Editing a nanobody against a bacterial Rap1a immunity protein domain-containing protein

The target, a Rap1a immunity protein domain-containing protein: MLITRTYLAVATFLAISMVGTVQASLTTGNDLMQHCISAPDSFCAGYIGGVIDTSHAMFCFPPDATKRQIINITIMYLRDHPEKLDLYAPSLVINAMRAAFPCKDGR

The starting nanobody, numbered sequentially along its chain: DVQLQESGGGLVQAGGSLRLSCAASGSIDSLFIMGWWRQAPGKEREFVARITKSGDILLADSVKGRFTISIDSAENTLALQMNRLKPEDTAVYYCFAVDKGMYWGQGTQVTVSS

All structures and outcomes described here are computed predictions of the binding interface, not measurements.

1. The first candidate makes two edits in the nanobody's CDR3, F96W and M102W. F96 only grazes target A99 and A100, while M102 rests against both. Predicted affinity increases, and the candidate becomes the incumbent, the design on which further edits are made. W96 now sits against target A100. W102 forms a hydrogen bond to the backbone of target I73 and spreads over I73, M76, Y77, A96, A99 and A100. Among other shifts, binder S54 gains a hydrogen bond to target D64, and binder W37 loses one to target A99. Larger rings plausibly cover this mostly nonpolar helical surface better, although neither edit can be credited alone.

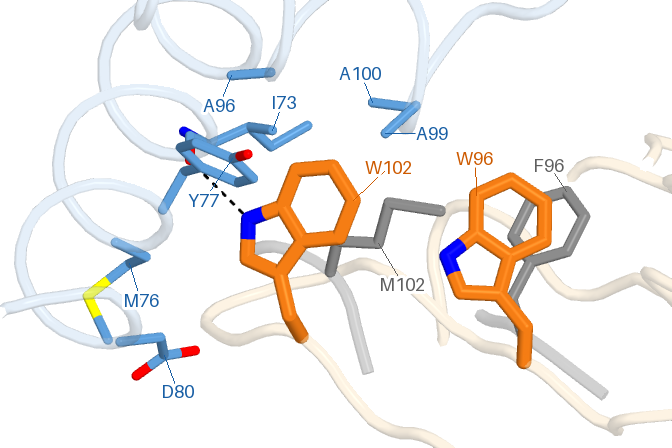
F96W and M102W beside target I73, M76, Y77, A96, A99 and A100, with old side chains gray, new ones orange and target residues blue. Dashes in these pictures mark polar contacts in a single prediction; the description keeps to bonds found in a majority of the models.

2. In CDR2, T52N replaces a threonine that lies against target P62. Predicted binding is greatly reduced, and the candidate cannot be placed reliably on the target. Asparagine is more polar than threonine and lacks its branching methyl group, so it may be a poorer partner for a proline ring.

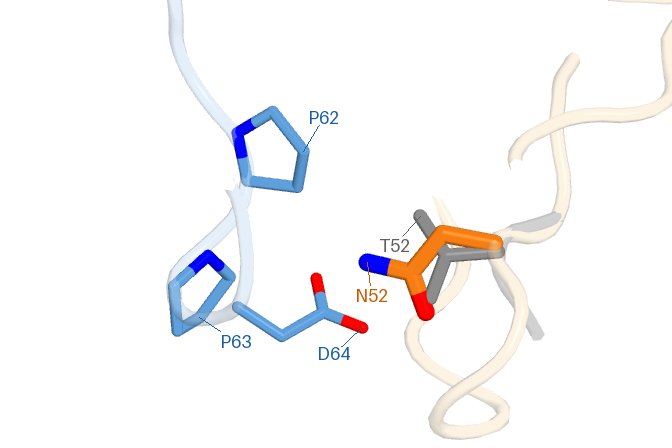
T52N laid onto the incumbent's pose, near target P62, P63 and D64.

3. F32Y adds a hydroxyl to a CDR1 ring that contacts target A65, Q69, I73 and F101. The calculation strongly disfavors the edit and yields no dependable binding arrangement. A buried hydroxyl gives up its bonds to water and needs a replacement partner, which this largely nonpolar site may not supply.

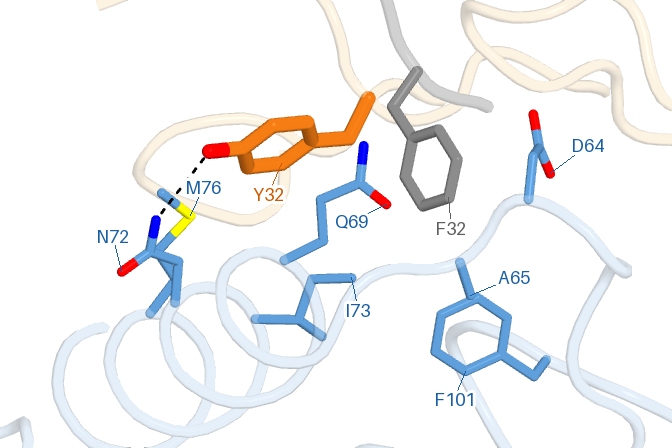
F32Y among target residues including A65, Q69, I73 and F101.

4. This candidate pairs L59I in CDR2 with G101P in CDR3. Both old residues are peripheral, L59 brushing target K104 and G101 brushing target M76. Predicted affinity decreases sharply. The new residues keep the same faint contacts, so these do not explain the loss. Proline may restrict a loop that needs glycine's freedom, but its effect is not separated from that of L59I.

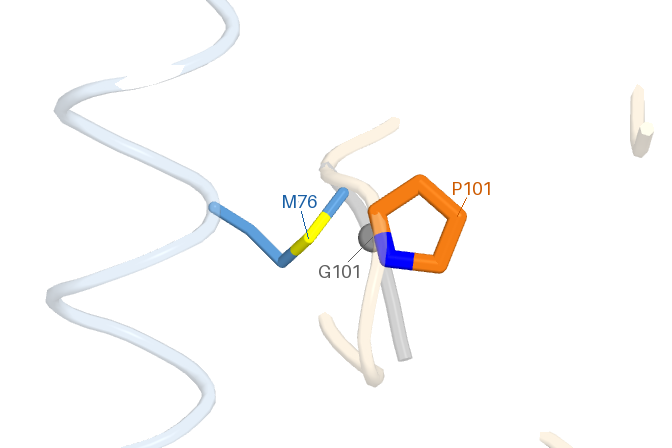
G101P beside target M76.

5. W102H shrinks the CDR3 tryptophan that covers target I73, M76, Y77, A96, A99 and A100 and bonds to the I73 backbone. The edit is predicted to stabilize the complex and is carried forward. H102 retains only the contacts with target A99 and A100. Elsewhere, binder F32 reaches target P62, binder W96 reaches target P102, and binder T52 gains a hydrogen bond to target D64, although binder W37 leaves target A99. The smaller ring may let the rest of the nanobody settle more comfortably. A side chain with many contacts is not necessarily the best one for the whole interface.

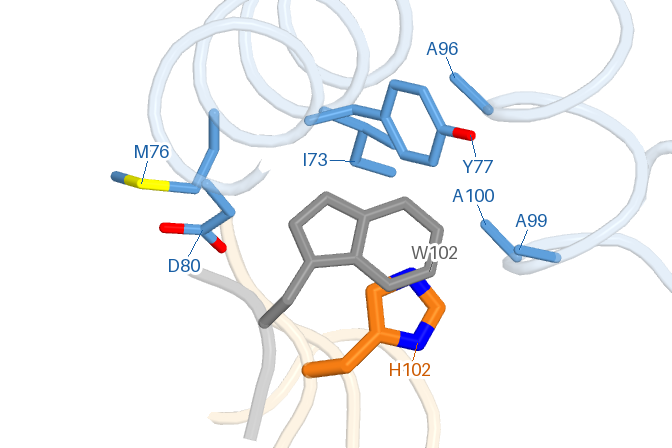
W102H with target I73, M76, Y77, A96, A99 and A100.

6. K100D and G101V alter neighbors in CDR3. K100 lies along target N72 and M76, and G101 just reaches target M76 and D80. The pair is strongly disfavored by the calculation, and no trustworthy model of the complex emerges. Aspartate reverses the charge and removes lysine's long carbon chain, while valine restricts the backbone. Either change could upset the loop.

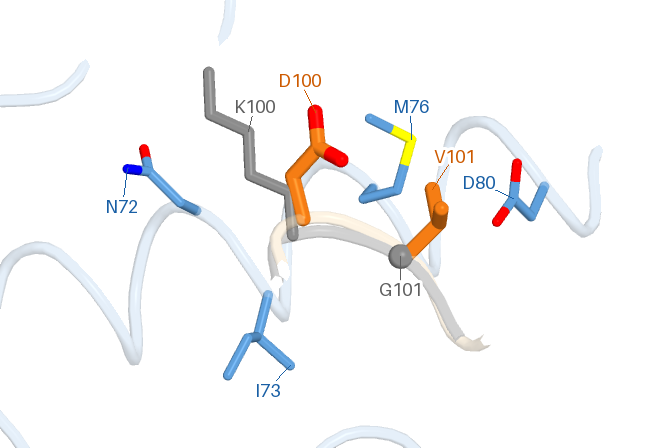
K100D and G101V laid onto the incumbent's pose, near target N72, I73, M76 and D80.

7. Within CDR2, D56E lengthens an aspartate that meets target P63, and L59W enlarges the leucine at the fringe of target K104. Predicted affinity decreases greatly, and the nanobody's position becomes uncertain. Since the charge is conserved, added length or bulk is a reasonable suspect, though the responsible position is unknown.

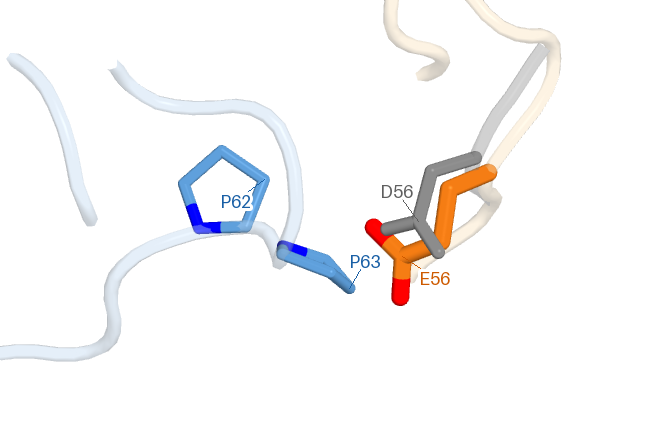
D56E near target P62 and P63.

8. R50S and D56V each remove a charge from CDR2, where R50 lightly touches target P62 and D56 contacts target P63. Together they are predicted to destabilize the complex severely. There is no reliable structure from which to read new contacts. The charged residues may help to organize CDR2 against the target's prolines, a role that direct contacts would not reveal.

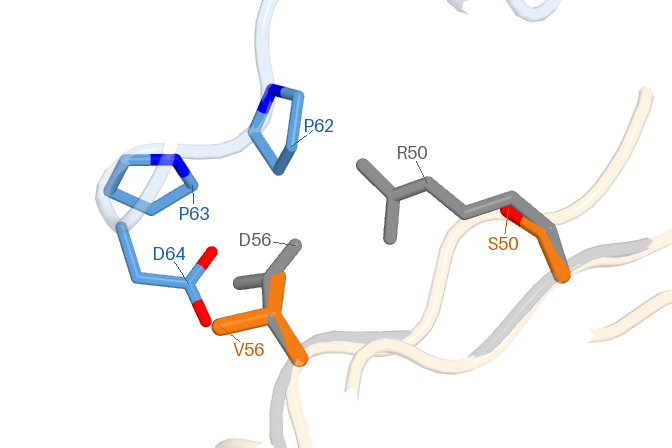
R50S and D56V laid onto the incumbent's pose, beside target P62, P63 and D64.

9. T52N is now made in the incumbent carrying H102, where T52 both touches target P62 and forms a hydrogen bond to target D64. Once again predicted binding is much reduced, with no convincing placement. Asparagine can also form hydrogen bonds, so the repeated result suggests that threonine's compact shape matters here.

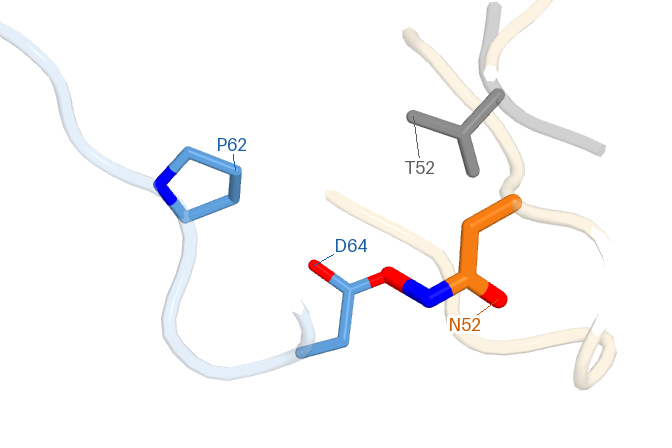
T52N beside target P62 and D64.

10. L59T puts a smaller, polar residue in place of the CDR2 leucine that grazes target K104. Predicted binding is essentially unchanged, and the incumbent keeps L59. T59 makes the same marginal contact, which suggests that leucine's nonpolar bulk contributes little to the interface.

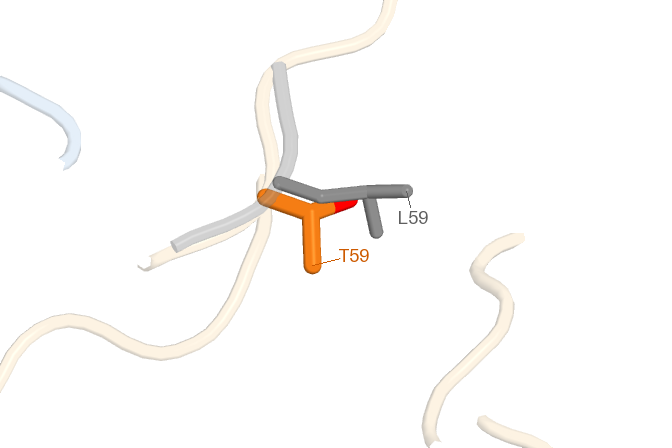
L59T, with no target residue close enough to be drawn.

11. R50V and S54D both fall in CDR2. R50 skims target P62, while S54 sits against target D64 and forms a hydrogen bond to it. A large decrease in predicted affinity follows, and the bound arrangement is unresolved. Aspartate would replace a hydrogen bond donor with a negative charge beside the target's own carboxylate. Repulsion is therefore plausible, but losing the arginine may also matter.

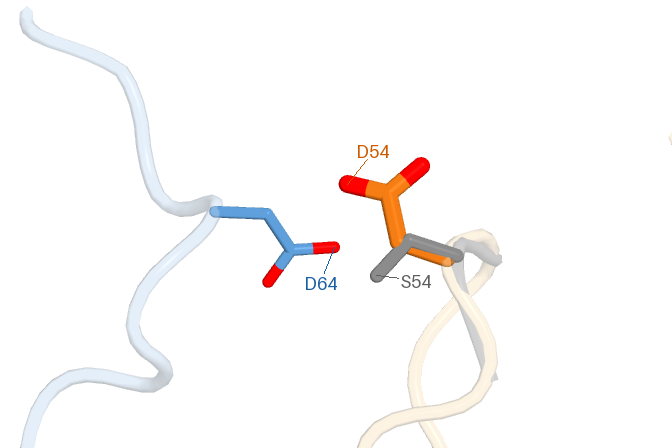
S54D laid onto the incumbent's pose, next to target D64.

12. This candidate combines F32W with T52N. In CDR1, F32 contacts target P62, A65, Q69, I73 and F101, and in CDR2, T52 engages target P62 and D64. The calculation strongly disfavors the combination and finds no credible complex. Tryptophan may be too large for the site, but T52N alone produces a large loss, so little can be concluded about F32W.

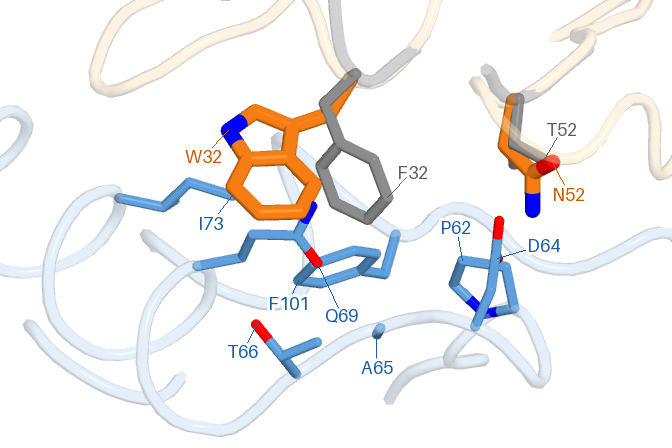
F32W and T52N laid onto the incumbent's pose, with target P62, D64, A65, Q69, I73 and F101.

13. D99W introduces a large aromatic residue into CDR3, replacing an aspartate that scarcely reaches target I73. Predicted binding is sharply reduced. W99 makes no more than the same slight contact, and neighboring binder K100 loses its contact with target N72. The ring apparently finds no useful surface to cover, and the aspartate may have supported the loop's shape.

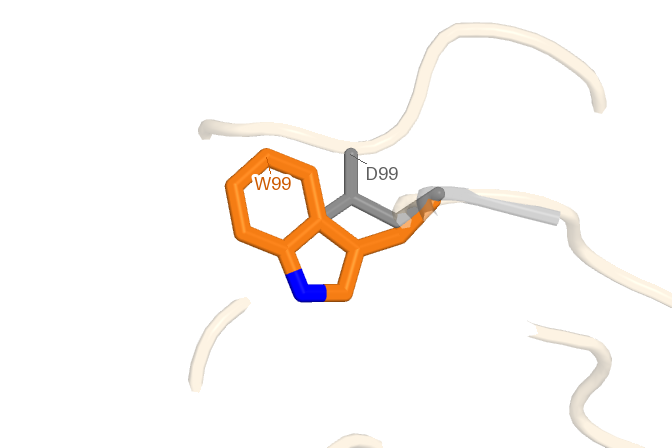
D99W, with no target residue near enough to appear.

14. L59T in CDR2 is combined with H102I in CDR3. L59 brushes target K104, and H102 rests on target A99 and A100. Predicted binding is improved, and both edits enter the incumbent. T59 remains marginal, whereas I102 contacts target I73 and A96 as well as A99 and A100. Binder W96 gains a hydrogen bond to the backbone of target A99, and binder W37 and V98 gain contacts with target A99 and A100, respectively. Some interactions lapse, including the hydrogen bond from binder T52 to target D64. Because L59T alone makes little difference, H102I probably supplies the gain, its compact hydrocarbon side chain suiting a patch of alanines and isoleucine.

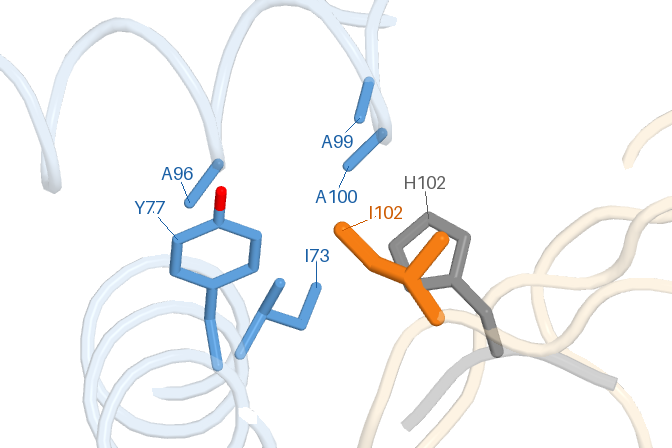
H102I among target I73, Y77, A96, A99 and A100.

15. F32R places a positive charge in CDR1, where the phenylalanine now contacts target P62, D64, A65, Q69 and F101. Predicted affinity decreases. R32 holds no stable contact, even with the acidic target D64. Binder S54 also loses its hydrogen bond to that residue, and binder D56 parts from target P63. A flexible, charged side chain seems unable to replace the ring, which may also steady CDR2 against the target.

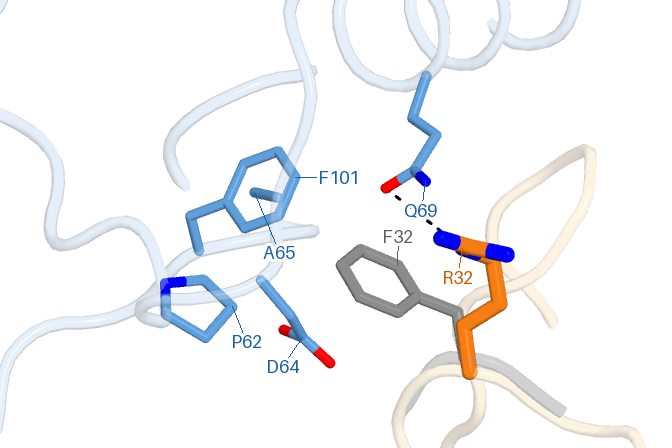
F32R with target P62, D64, A65, Q69 and F101.

16. R50E and L58Y edit two CDR2 residues, the first just touching target P62 and the second lying against target K104. The candidate is predicted to destabilize the complex greatly and has no well-defined binding mode. Charge reversal or tyrosine's bulk could be responsible. Every candidate that replaces R50 fares badly, but each carries a second edit, so the arginine's importance remains an inference.

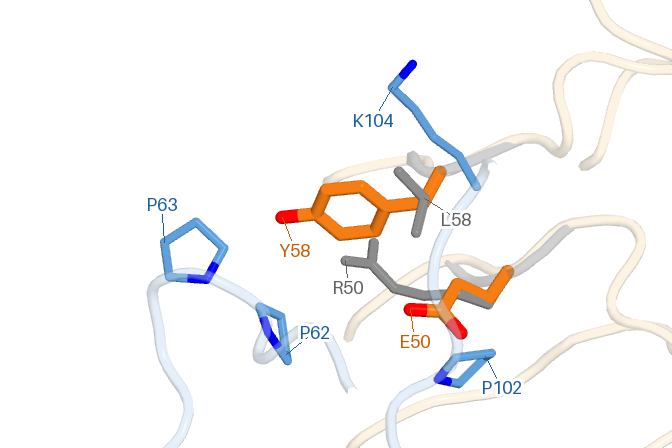
R50E and L58Y laid onto the incumbent's pose, near target P62, P63, P102 and K104.

17. F32K in CDR1 accompanies W96F, which restores the starting residue in CDR3. F32 contacts target P62, D64, A65, Q69 and F101, while W96 bonds to the backbone of target A99 and touches target A100 and P102. Predicted affinity decreases steeply, leaving no dependable placement. Lysine lacks the nonpolar ring, and phenylalanine lacks tryptophan's hydrogen bond donor, so two parts of the interface may suffer at once.

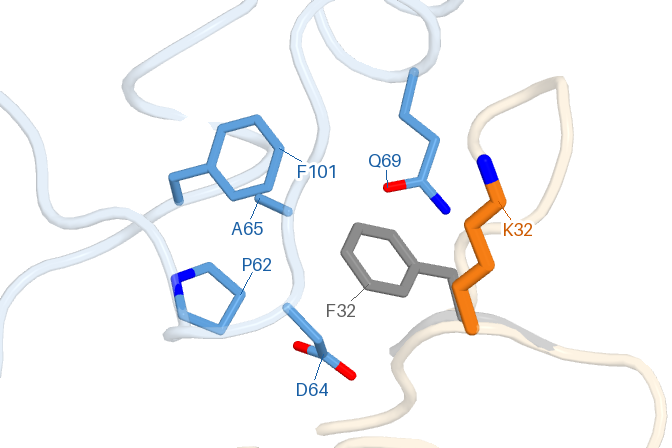
F32K laid onto the incumbent's pose, among target P62, D64, A65, Q69 and F101.

18. Here W96F is paired with K100N, also in CDR3. W96 engages target A99, A100 and P102, whereas K100 now only skims target N72, I73 and M76. The pair is disfavored by the calculation. F96 makes weak contact with target A99 and A100 and no hydrogen bond, while N100 keeps the lysine's faint contacts. Binder F47 gains target C103, and binder D56 loses target P63. The contacts point to the missing tryptophan as the likelier cause, without excluding K100N.

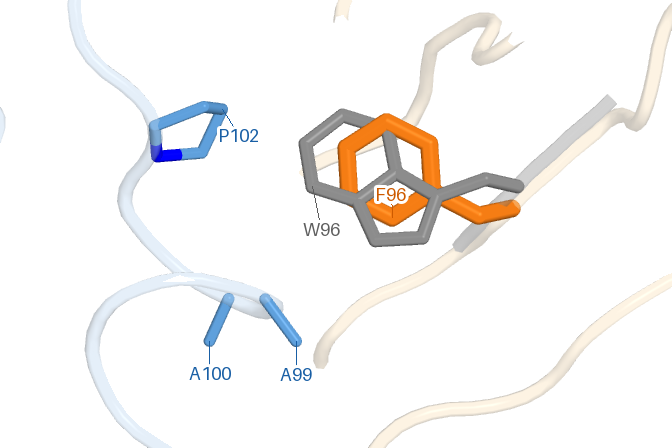
W96F beside target A99, A100 and P102.

19. F32K is combined with V98I. The CDR1 phenylalanine sits among target P62, D64, A65, Q69 and F101, and the CDR3 valine meets target I73 and A100. Predicted binding is greatly reduced. I98 preserves the valine's contacts, but K32 retains only a glancing contact with target Q69. Loss of the ring is the more likely explanation, consistent with F32R, although V98I is never tested alone.

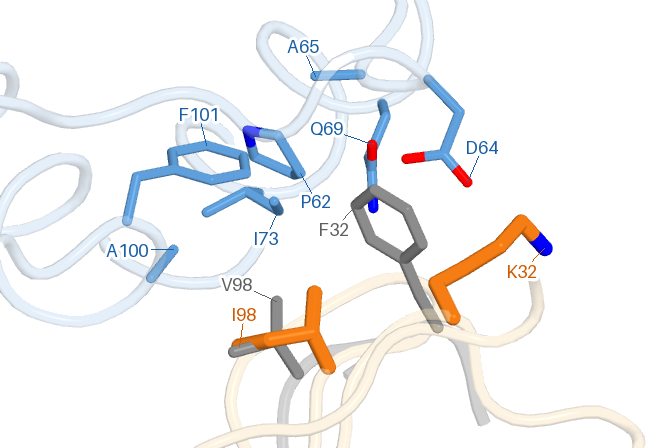
F32K and V98I with target P62, D64, A65, Q69, I73, A100 and F101.

The best design overall is candidate 14, which differs from the start by L59T, F96W and M102I. Its predicted binding is greatly improved over that of the starting nanobody, and its interface is modelled with confidence.

Its sequence: DVQLQESGGGLVQAGGSLRLSCAASGSIDSLFIMGWWRQAPGKEREFVARITKSGDILTADSVKGRFTISIDSAENTLALQMNRLKPEDTAVYYCWAVDKGIYWGQGTQVTVSS

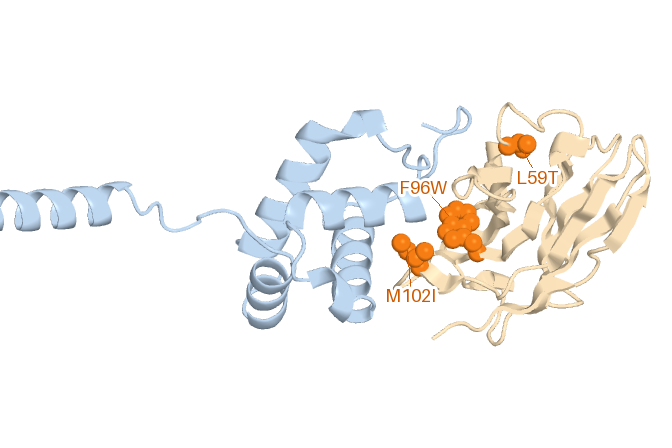
The whole final complex, with the target pale blue, the nanobody pale orange and the side chains that differ from the start as orange spheres.

The predictions favor a binder that covers the target's nonpolar helical surface at I73, A96, A99 and A100 with well-fitted hydrophobic side chains. At binder position 102, isoleucine appears preferable to histidine, and histidine to bulky tryptophan. Binder V98 shares this patch, and tryptophan at 96 adds a hydrogen bond to the target backbone, though its benefit is never isolated. In CDR1, phenylalanine at 32 is favored between target P62, A65, Q69 and F101, where a hydroxyl or a positive charge is best avoided.

Along the target loop from P62 to D64, the predictions favor keeping the binder's small polar residues T52, S54 and D56, with the clearest evidence for threonine over asparagine at 52. Binder W37, F47 and L58 supply nonpolar contacts around target P102 and K104, and binder D61 forms a salt bridge and a backbone hydrogen bond with that lysine. The framework residues among these are untested. Finally, slight contact does not mean that a position is free to change. Binder position 59 accepts threonine, but tryptophan at 99 is strongly disfavored, as is every paired edit that replaces R50 or G101.